Side chains at the interface of a minibinder and a pterin synthase

The target is 6-carboxy-5,6,7,8-tetrahydropterin synthase from unclassified Alphaproteobacteria, and the binder is an 89-residue miniprotein.

Target sequence: MFEISATASFEASHYIEADKGAPHYKRVHGHSFVVTAAVASQHPDADGWVMDLGALEGLLKRTLAELDHSVLNEIPGLEKPTFEHILLWIEAKMKAEGVKPSRLEIERPTLKQRAIYTPR

Starting binder: QNSSDDYYVEEPFFNPKKNKNGKITEVIVDARVYLKKLKELFSYKLIFKDIDLSLKELTKLIFDVLGSEEFLTRSGGYIILEGYSIEIR

A model of the two together, with the target as the first chain:
């Protein structure tokens, strides 16, 4: 089993439902996020690779560009923008481009908190 | 221009004031910026006044400020970006 990966980042904000009596804008948080996407294959193709690494990186960067500088809660499907929901959203976008990730990771790097998603 | 390789951002928004149309007219943002070259976290207050922005527009402006050369190379407590005067403490 061979695995290749690409890593890219984005910055976005999200809001948390306000405590009773508090306006929701009091709870808007912004973060940098680092995302890794991996693709795996049992055998290299005719060119000797799992897939073009530049294509994987380009797809990841285009996908994260939809999240970058945004309010995640306002993106359809990310109304509750947990790490898990963000990773599922990214998977869906990559699959729509014909790429099935074998592993996705998201991290808030200064807090060193991360989630790992292994589809299937 | 800043890149994601030079810093990471973590910050909540505080106490936005809104007009009758629900637009944000002023807000103070605590920005925690990790500068990778210094391996250190710095705190700033970004003070936005005399604005008329949705949350989406404000979010974009905040990250435009934090990623800007104007922010990084500032010599005073104010910068001008995208037509806005932003106080930085």
């Amino acid at each position: 089993m061979f695995e290749i990966s690409a890593t890219a980042s984005f910055e976005a904000s999200h809001y948390i439902e306000a405590d009773k009596g508090a306006p929701h804008y009091k709870r808007v948080h912004g973060h940098s996020f680092v995302v890794t996407a991996a693709v795996a294959s049992q055998h290299p193709d005719a060119d000797g690779w799992v897939m073009d690494l530049g294509a994987l990186e380009g797809l990841l960067k285009r996908t994260l560009a939809e999240l970058d500088h945004s309010v995640l809660n306002e993106i359809p499907g990310l109304e509750k923008p947990t790490f898990e929901h963000i990773l599922l959203w990214i998977e869906a976008k990559m699959k729509a481009e014909g790429v099935k990730p074998s592993r996705l990771e998201i991290e808030r790097p200064t807090l060193k908190q991360r989630a790992i998603y292994t589809p299937r | 221009q800043n890149s994601s390789d030079d810093y990471y951002v973590e910050e909540p928004f505080f106490n936005p004031k809104k007009n009758k149309n629900g637009k944000i007219t002023e807000v103070i943002v605590d920005a925690r910026v990790y500068l990778k070259k210094l391996k250190e976290l710095f705190s700033y207050k970004l003070i936005f006044k005399d604005i008329d922005l949705s949350l989406k527009e404000l979010t974009k402006l905040i990250f435009d400020v934090l990623g800007s050369e104007e922010f990084l190379t500032r010599s005073g407590g104010y910068i001008i970006l995208e037509g806005y005067s932003i106080e930085i403490r």

The target's site includes strand residues S9 to Y15 and R27 to V34, and loops at H69 to V71 and P109 to L111. Every structure and binding change here is computed, and none is confirmed by measurement. Mutations always refer to the binder and are made on the running best, initially the starting design.

Problem: Is the L55W, T59M design predicted to bind more tightly than the running best?

Solution: No; predicted binding is weaker, with no reliable pose. In the first helix, L55 originally rests against target Y15, Y25, V28 and V71, and T59 hydrogen-bonds to target S13. Larger side chains may crowd either spot.

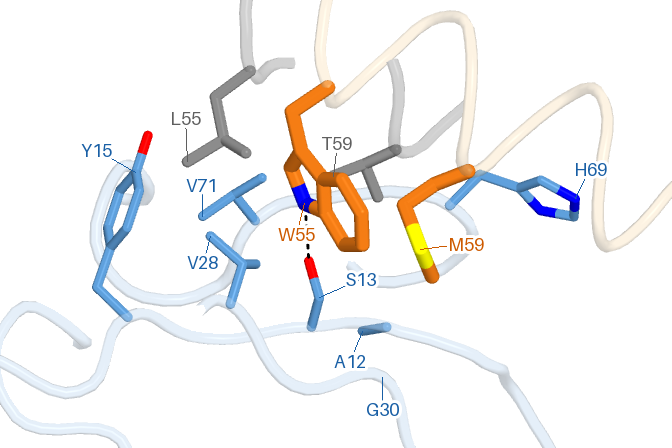
L55W and T59M near target S13, Y15, V28 and V71, with old side chains gray, new ones orange and target residues blue. In every panel, a dashed line is a polar contact in that particular model; the text follows the consensus of the predictions, so the two can differ.

Problem: What's the binding verdict on V9I with F13W?

Solution: Indifferent: no real change is predicted. On the first strand, I9 keeps valine's backbone pairing with target S32. W13 trades contact with target V28 for R27, and the binder shifts away from target Y25. Neither mutation is kept.

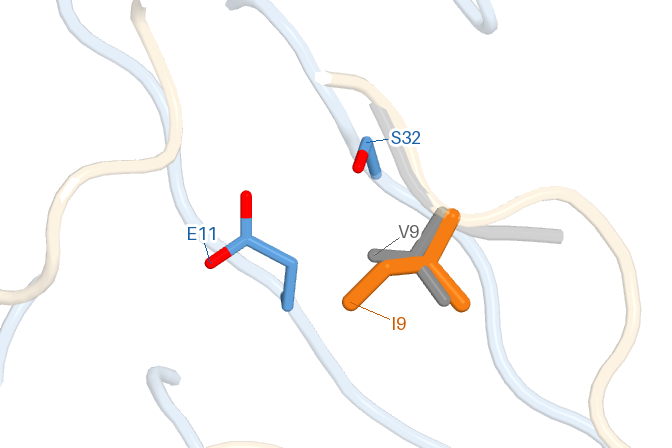
V9I beside target E11 and S32.

Problem: Do E10K, E11I and T59S reduce predicted affinity?

Solution: No, predicted affinity increases, and all are carried forward. K10 gives up a hydrogen bond to target T110 but lies against it and H31. I11 adds packing to its backbone bond with target G30. S59 still bonds to target S13 and now reaches the backbone of target H69 and S70, perhaps because losing a methyl lets the helix approach.

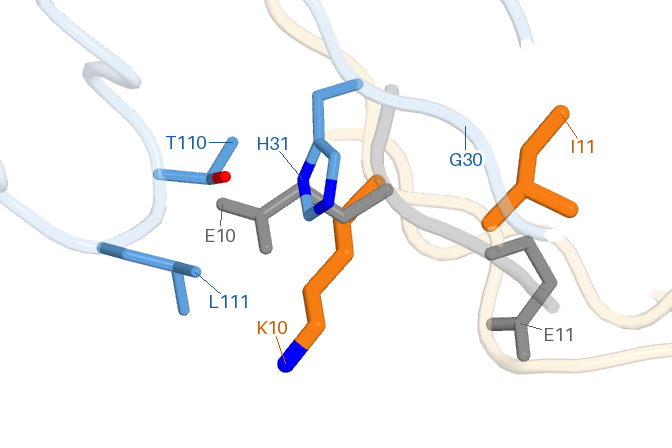
E10K and E11I with target G30, H31, T110 and L111.

Problem: Is predicted binding gained or reduced with P12I?

Solution: Gained, so I12 stays. Proline only grazes target V28 and H29, whereas isoleucine packs against H29, and backbone pairing with target V28 passes from binder F14 to F13. Isoleucine favors strands and has the backbone NH that proline lacks, which may explain the gain.

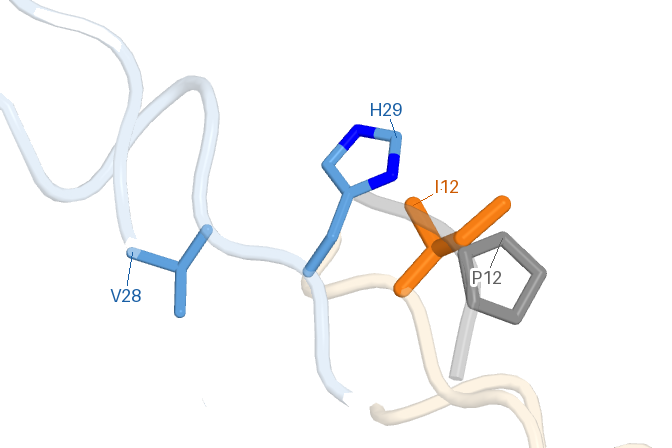
P12I beside target V28 and H29.

Problem: Do K10Y, L55Y and F63N disrupt association with the target?

Solution: Yes, predicted association is severely disrupted, and the binder's placement becomes uncertain. In the running best, K10 lies against target H31, T110 and L111, L55 fills its hydrophobic patch, and the helix's F63 covers target E11, A12 and H69. Any of these replacements could be responsible.

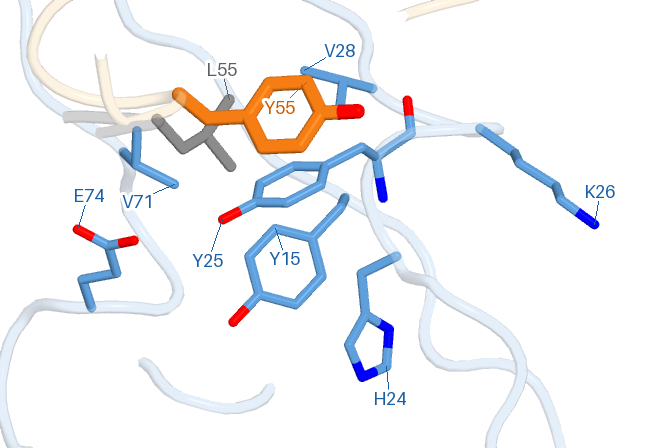
L55Y, laid onto the earlier design's pose, near target Y15, Y25, V28 and V71.

Problem: Is the V9A, L55Y, F63Y design expected to bind more tightly?

Solution: No; predicted binding is far weaker, without a dependable pose. V9 normally pairs with target S32, and alanine favors strands less. L55Y is shared with the previous design, making it a suspect, though it is not isolated.

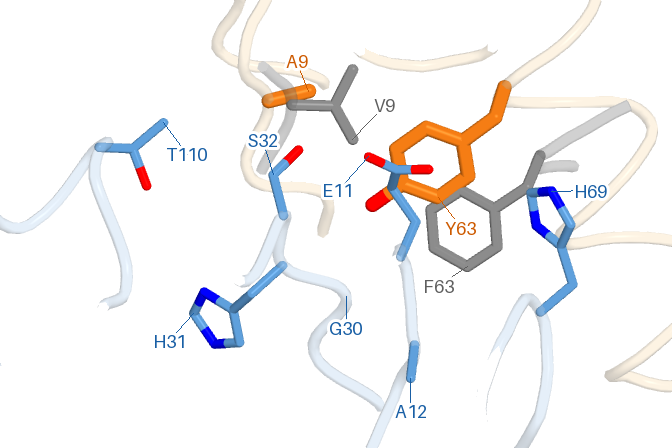
F63Y and V9A with target E11, A12, S32 and H69.

Problem: What's the verdict on I12Y, K56Q and F63R?

Solution: Strongly unfavorable: predicted binding is much weaker, and no trustworthy pose emerges. K56, on the helix, hardly reaches the target, so the likelier causes are tyrosine's bulk beside target H29 or a flexible charge replacing the F63 ring.

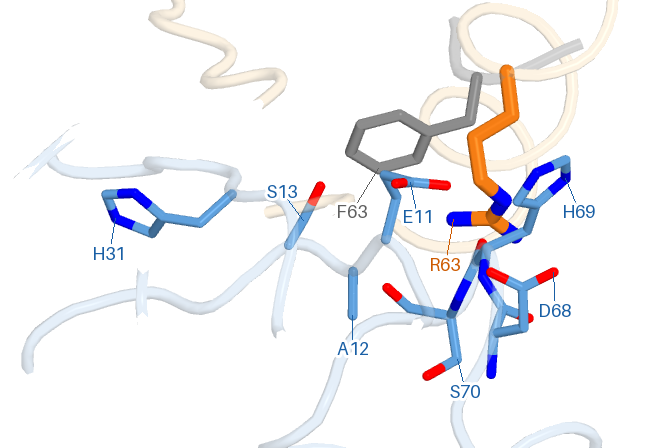
F63R, laid onto the earlier design's pose, near target E11, A12 and H69.

Problem: Does L55R reduce predicted affinity?

Solution: Yes, predicted affinity falls sharply, and the pose is again unresolved. This lone mutation shows that position 55 matters. Leucine suits the patch of target Y15, Y25, V28 and V71, where arginine would probably bury an unpartnered charge.

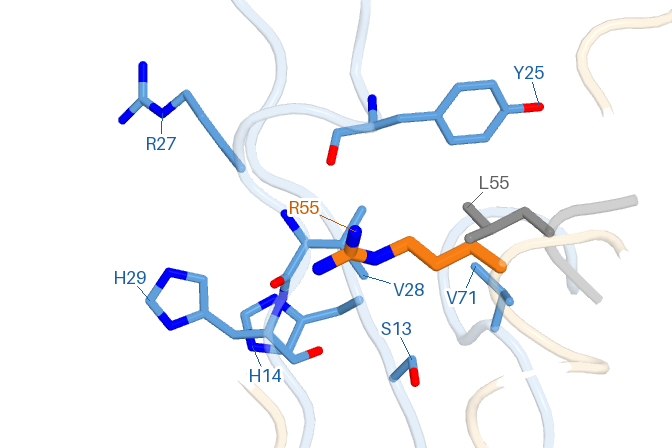
L55R, laid onto the earlier design's pose, near target Y25, V28 and V71.

Problem: Is predicted binding gained or reduced with K10E and I11E?

Solution: Gained, and both restored glutamates are kept. E10 hydrogen-bonds to target T110 and H31. Binder E11 bonds to target H29 and packs against H31, while I12 takes over the pairing with target G30. With I12 and S59 in place, the strand appears to settle into a register that suits these polar side chains.

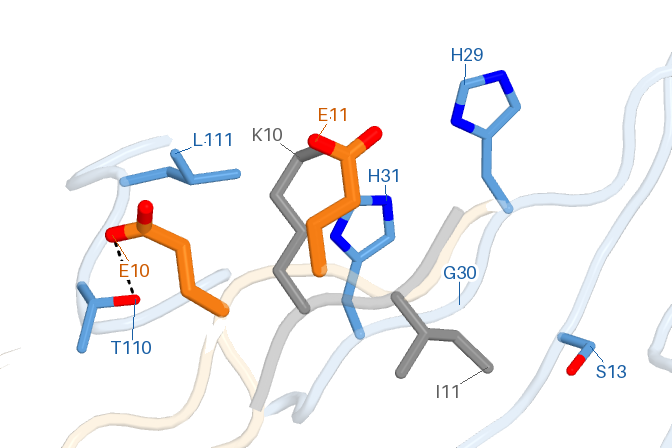
K10E and I11E with target H29, H31, T110 and L111.

Problem: Do E10Y, Y34E and K60Q disrupt association?

Solution: Yes, predicted association weakens. Y10 loses the hydrogen bond to target T110, although E34, on the second strand, makes one. Q60 keeps lysine's backbone bond to target H69. Binder E11 also loses its bond to target H29, so a disturbed strand may be the cost.

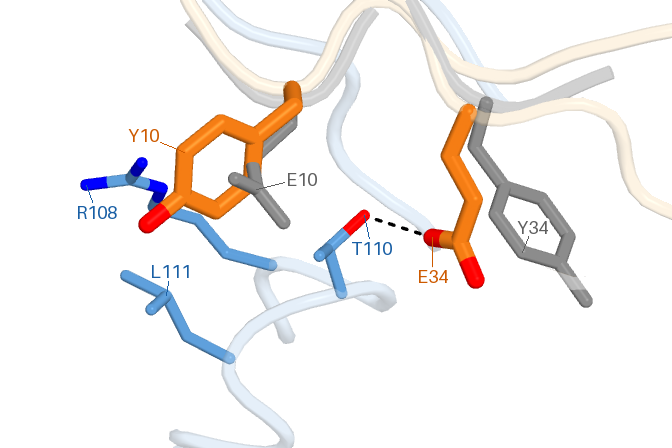
E10Y and Y34E with target R108, T110 and L111.

Problem: Is the E11T, F63V design predicted to bind more tightly?

Solution: No; predicted binding is weaker. T11 lacks glutamate's bond to target H29, and V63 no longer reaches target A12 or G30. Binder S59 loses its hydrogen bonds too, suggesting that the helix sits differently with these shorter side chains.

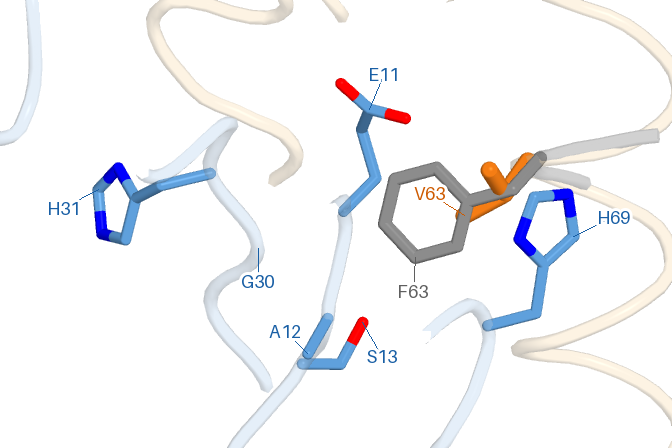
F63V near target E11, A12, G30 and H69.

Problem: What's the verdict on Q1R with K60W?

Solution: Indifferent: predicted binding holds level. The terminal residue makes no lasting target contact either way. W60 swaps a backbone bond to target H69 for packing against it, apparently an even trade.

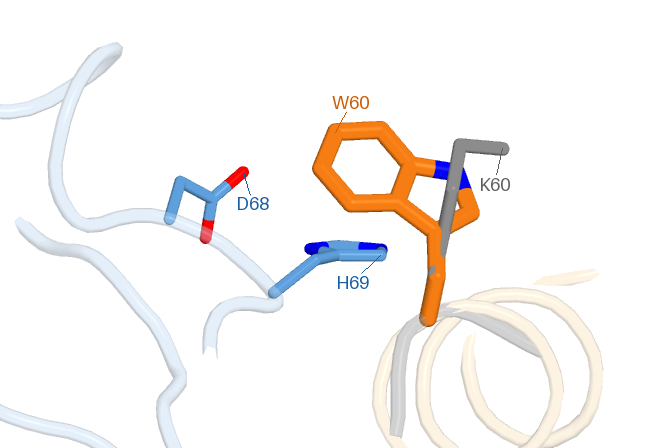
K60W beside target D68 and H69.

Problem: Do I12V, K18I and F63Y reduce predicted affinity?

Solution: No, predicted affinity seems steady. V12 keeps the pairing with target G30, and the loop's I18 replaces a like-charge encounter with target K26 by packing. Y63 retains most of the ring's contacts and adds hydrogen bonds to target A12 and S13. These plausible improvements bring no net gain and are not kept.

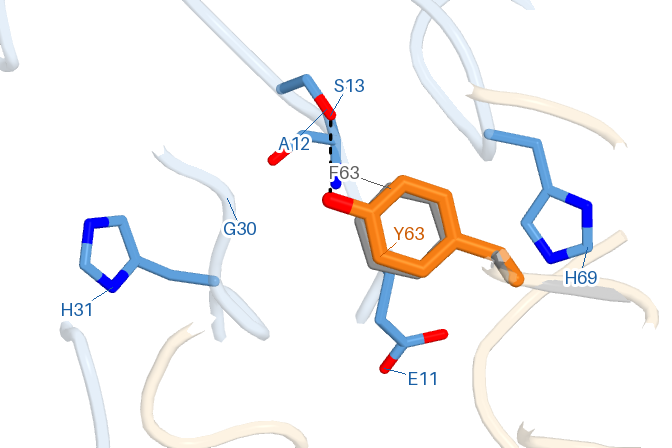
F63Y with target E11, A12, S13 and H69.

Problem: Is predicted binding gained or reduced with I12H, K60Q and D64S?

Solution: Reduced. H12 keeps the pairing with target G30 and adds a bond to target S13. On the helix, however, Q60 and S64 both lose their predecessors' hydrogen bonds to target H69, which may outweigh that addition.

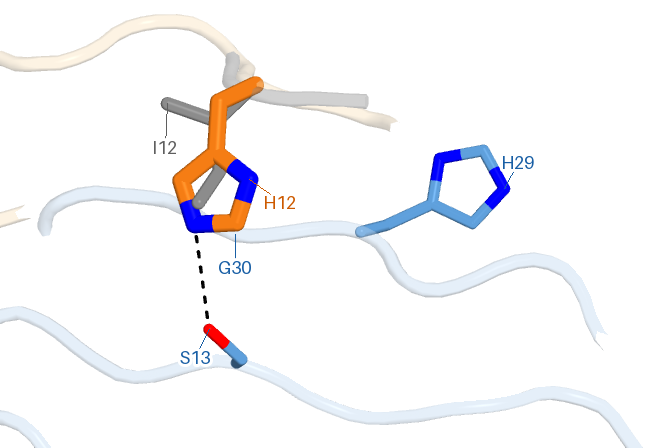
I12H with target S13, H29 and G30.

Problem: Do F14E and K60R disrupt association?

Solution: Yes, predicted association is badly disrupted. F14 pairs with and packs against target V28, whereas E14 holds no stable contact, and R60 only brushes target H69. Binder E11 shifts from target H29 to G30. A charge probably suits valine's nonpolar surface poorly, though both mutations may contribute.

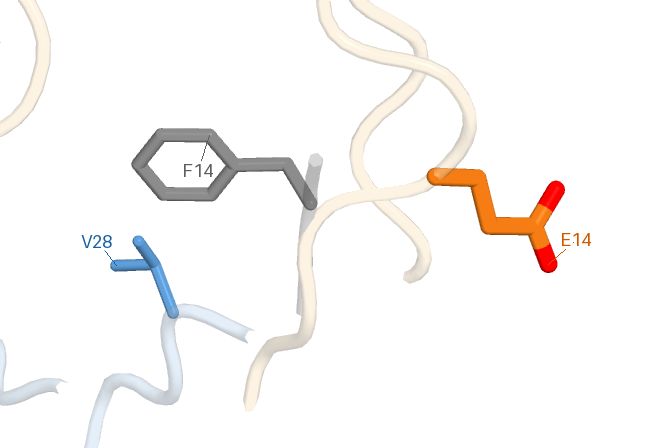
F14E beside target V28.

Problem: Is the F13M, S59Y, F63I design expected to bind more tightly?

Solution: No; predicted binding is far weaker. M13 keeps contact with target H29 and adds R27. Y59 touches more of the target but loses serine's hydrogen bonds, and I63 retains only target H69. Binder K60 and D64 lose their bonds to that histidine, suggesting a displaced helix.

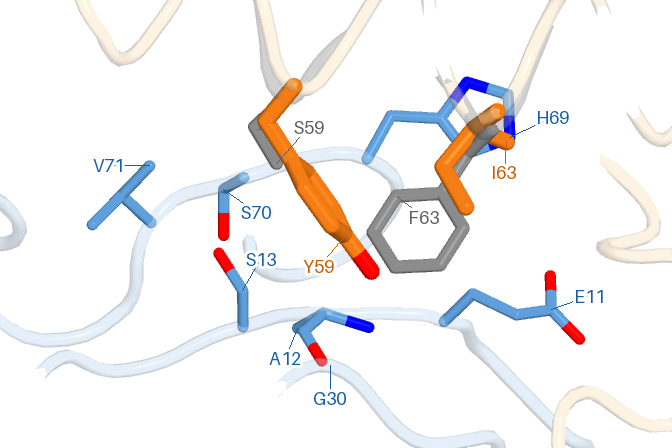
S59Y and F63I with target A12, S13, H69 and S70.

Problem: What's the verdict on E10K, E11P and F13I?

Solution: Strongly unfavorable: predicted binding is much weaker. The hydrogen bonds from positions 10 and 11 to target T110, H31 and H29 disappear. P11 displaces I12 opposite target G30, and I13 moves from target H29 to V28. Since K10 appears in an earlier improvement, proline's constraint on the strand is a likelier cause.

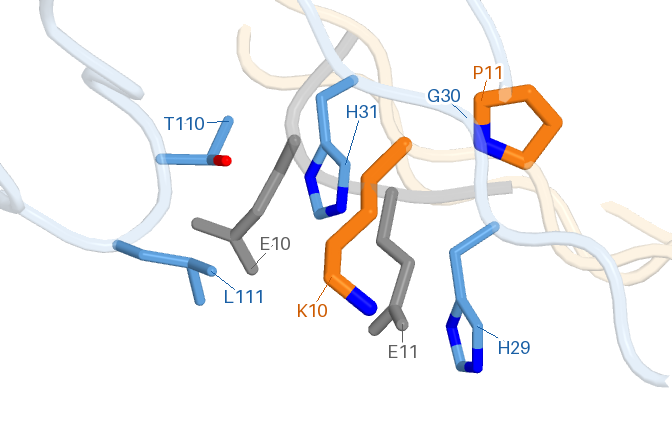
E10K and E11P with target H29, G30, H31 and T110.

Problem: Do K56H and K60Q reduce predicted affinity?

Solution: No, predicted affinity seems steady. Like lysine, H56 only skims target V71 and E74, while Q60 still bonds to the backbone of target H69. Both positions appear tolerant, and neither mutation is kept.

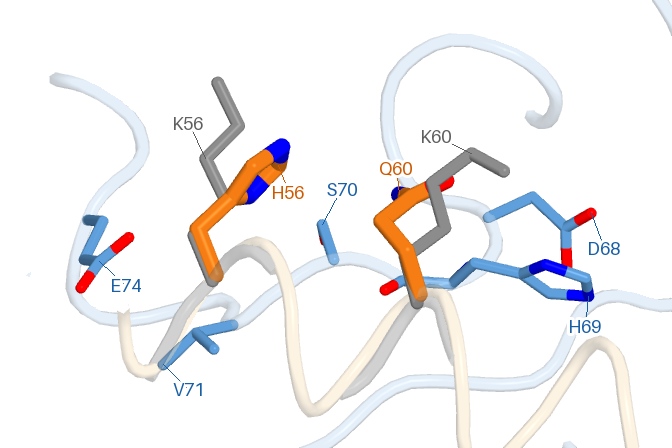
K60Q and K56H with target H69, V71 and E74.

The best design overall is the one reached with K10E and I11E. It differs from the start only by P12I and T59S, yet its predicted binding is far better, and its modelled interface is confident.

Final binder: QNSSDDYYVEEIFFNPKKNKNGKITEVIVDARVYLKKLKELFSYKLIFKDIDLSLKELSKLIFDVLGSEEFLTRSGGYIILEGYSIEIR

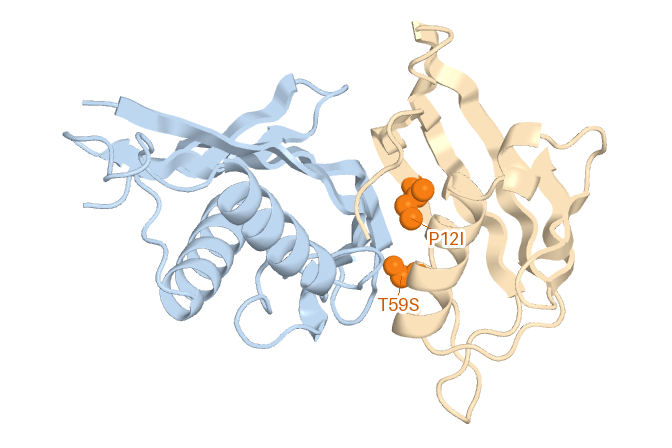
The final complex, with the target pale blue, the binder pale orange and side chains that differ from the start as orange spheres.

The predictions favor a binder strand that pairs with target S32, G30 and V28 through V9, I12 and F14, with Y8 resting on target V34, P109 and T110. Position 12 suits isoleucine, and apparently valine, while position 14 seems to need a nonpolar side chain. In this register, glutamates at 10 and 11 are favored for bonding to target T110 and H29.

On the helix, the predictions favor leucine at 55 against target Y15, V28 and V71, a small hydroxyl side chain at 59, an aromatic ring at 63, and D64 bonded to target H69. Positions 1, 56 and 60 seem more forgiving. They argue against arginine at 55 and proline at 12, and, less certainly because those mutations come in groups, against proline at 11, charge at 14, bulk at 55 or 59, and loss of the ring at 63.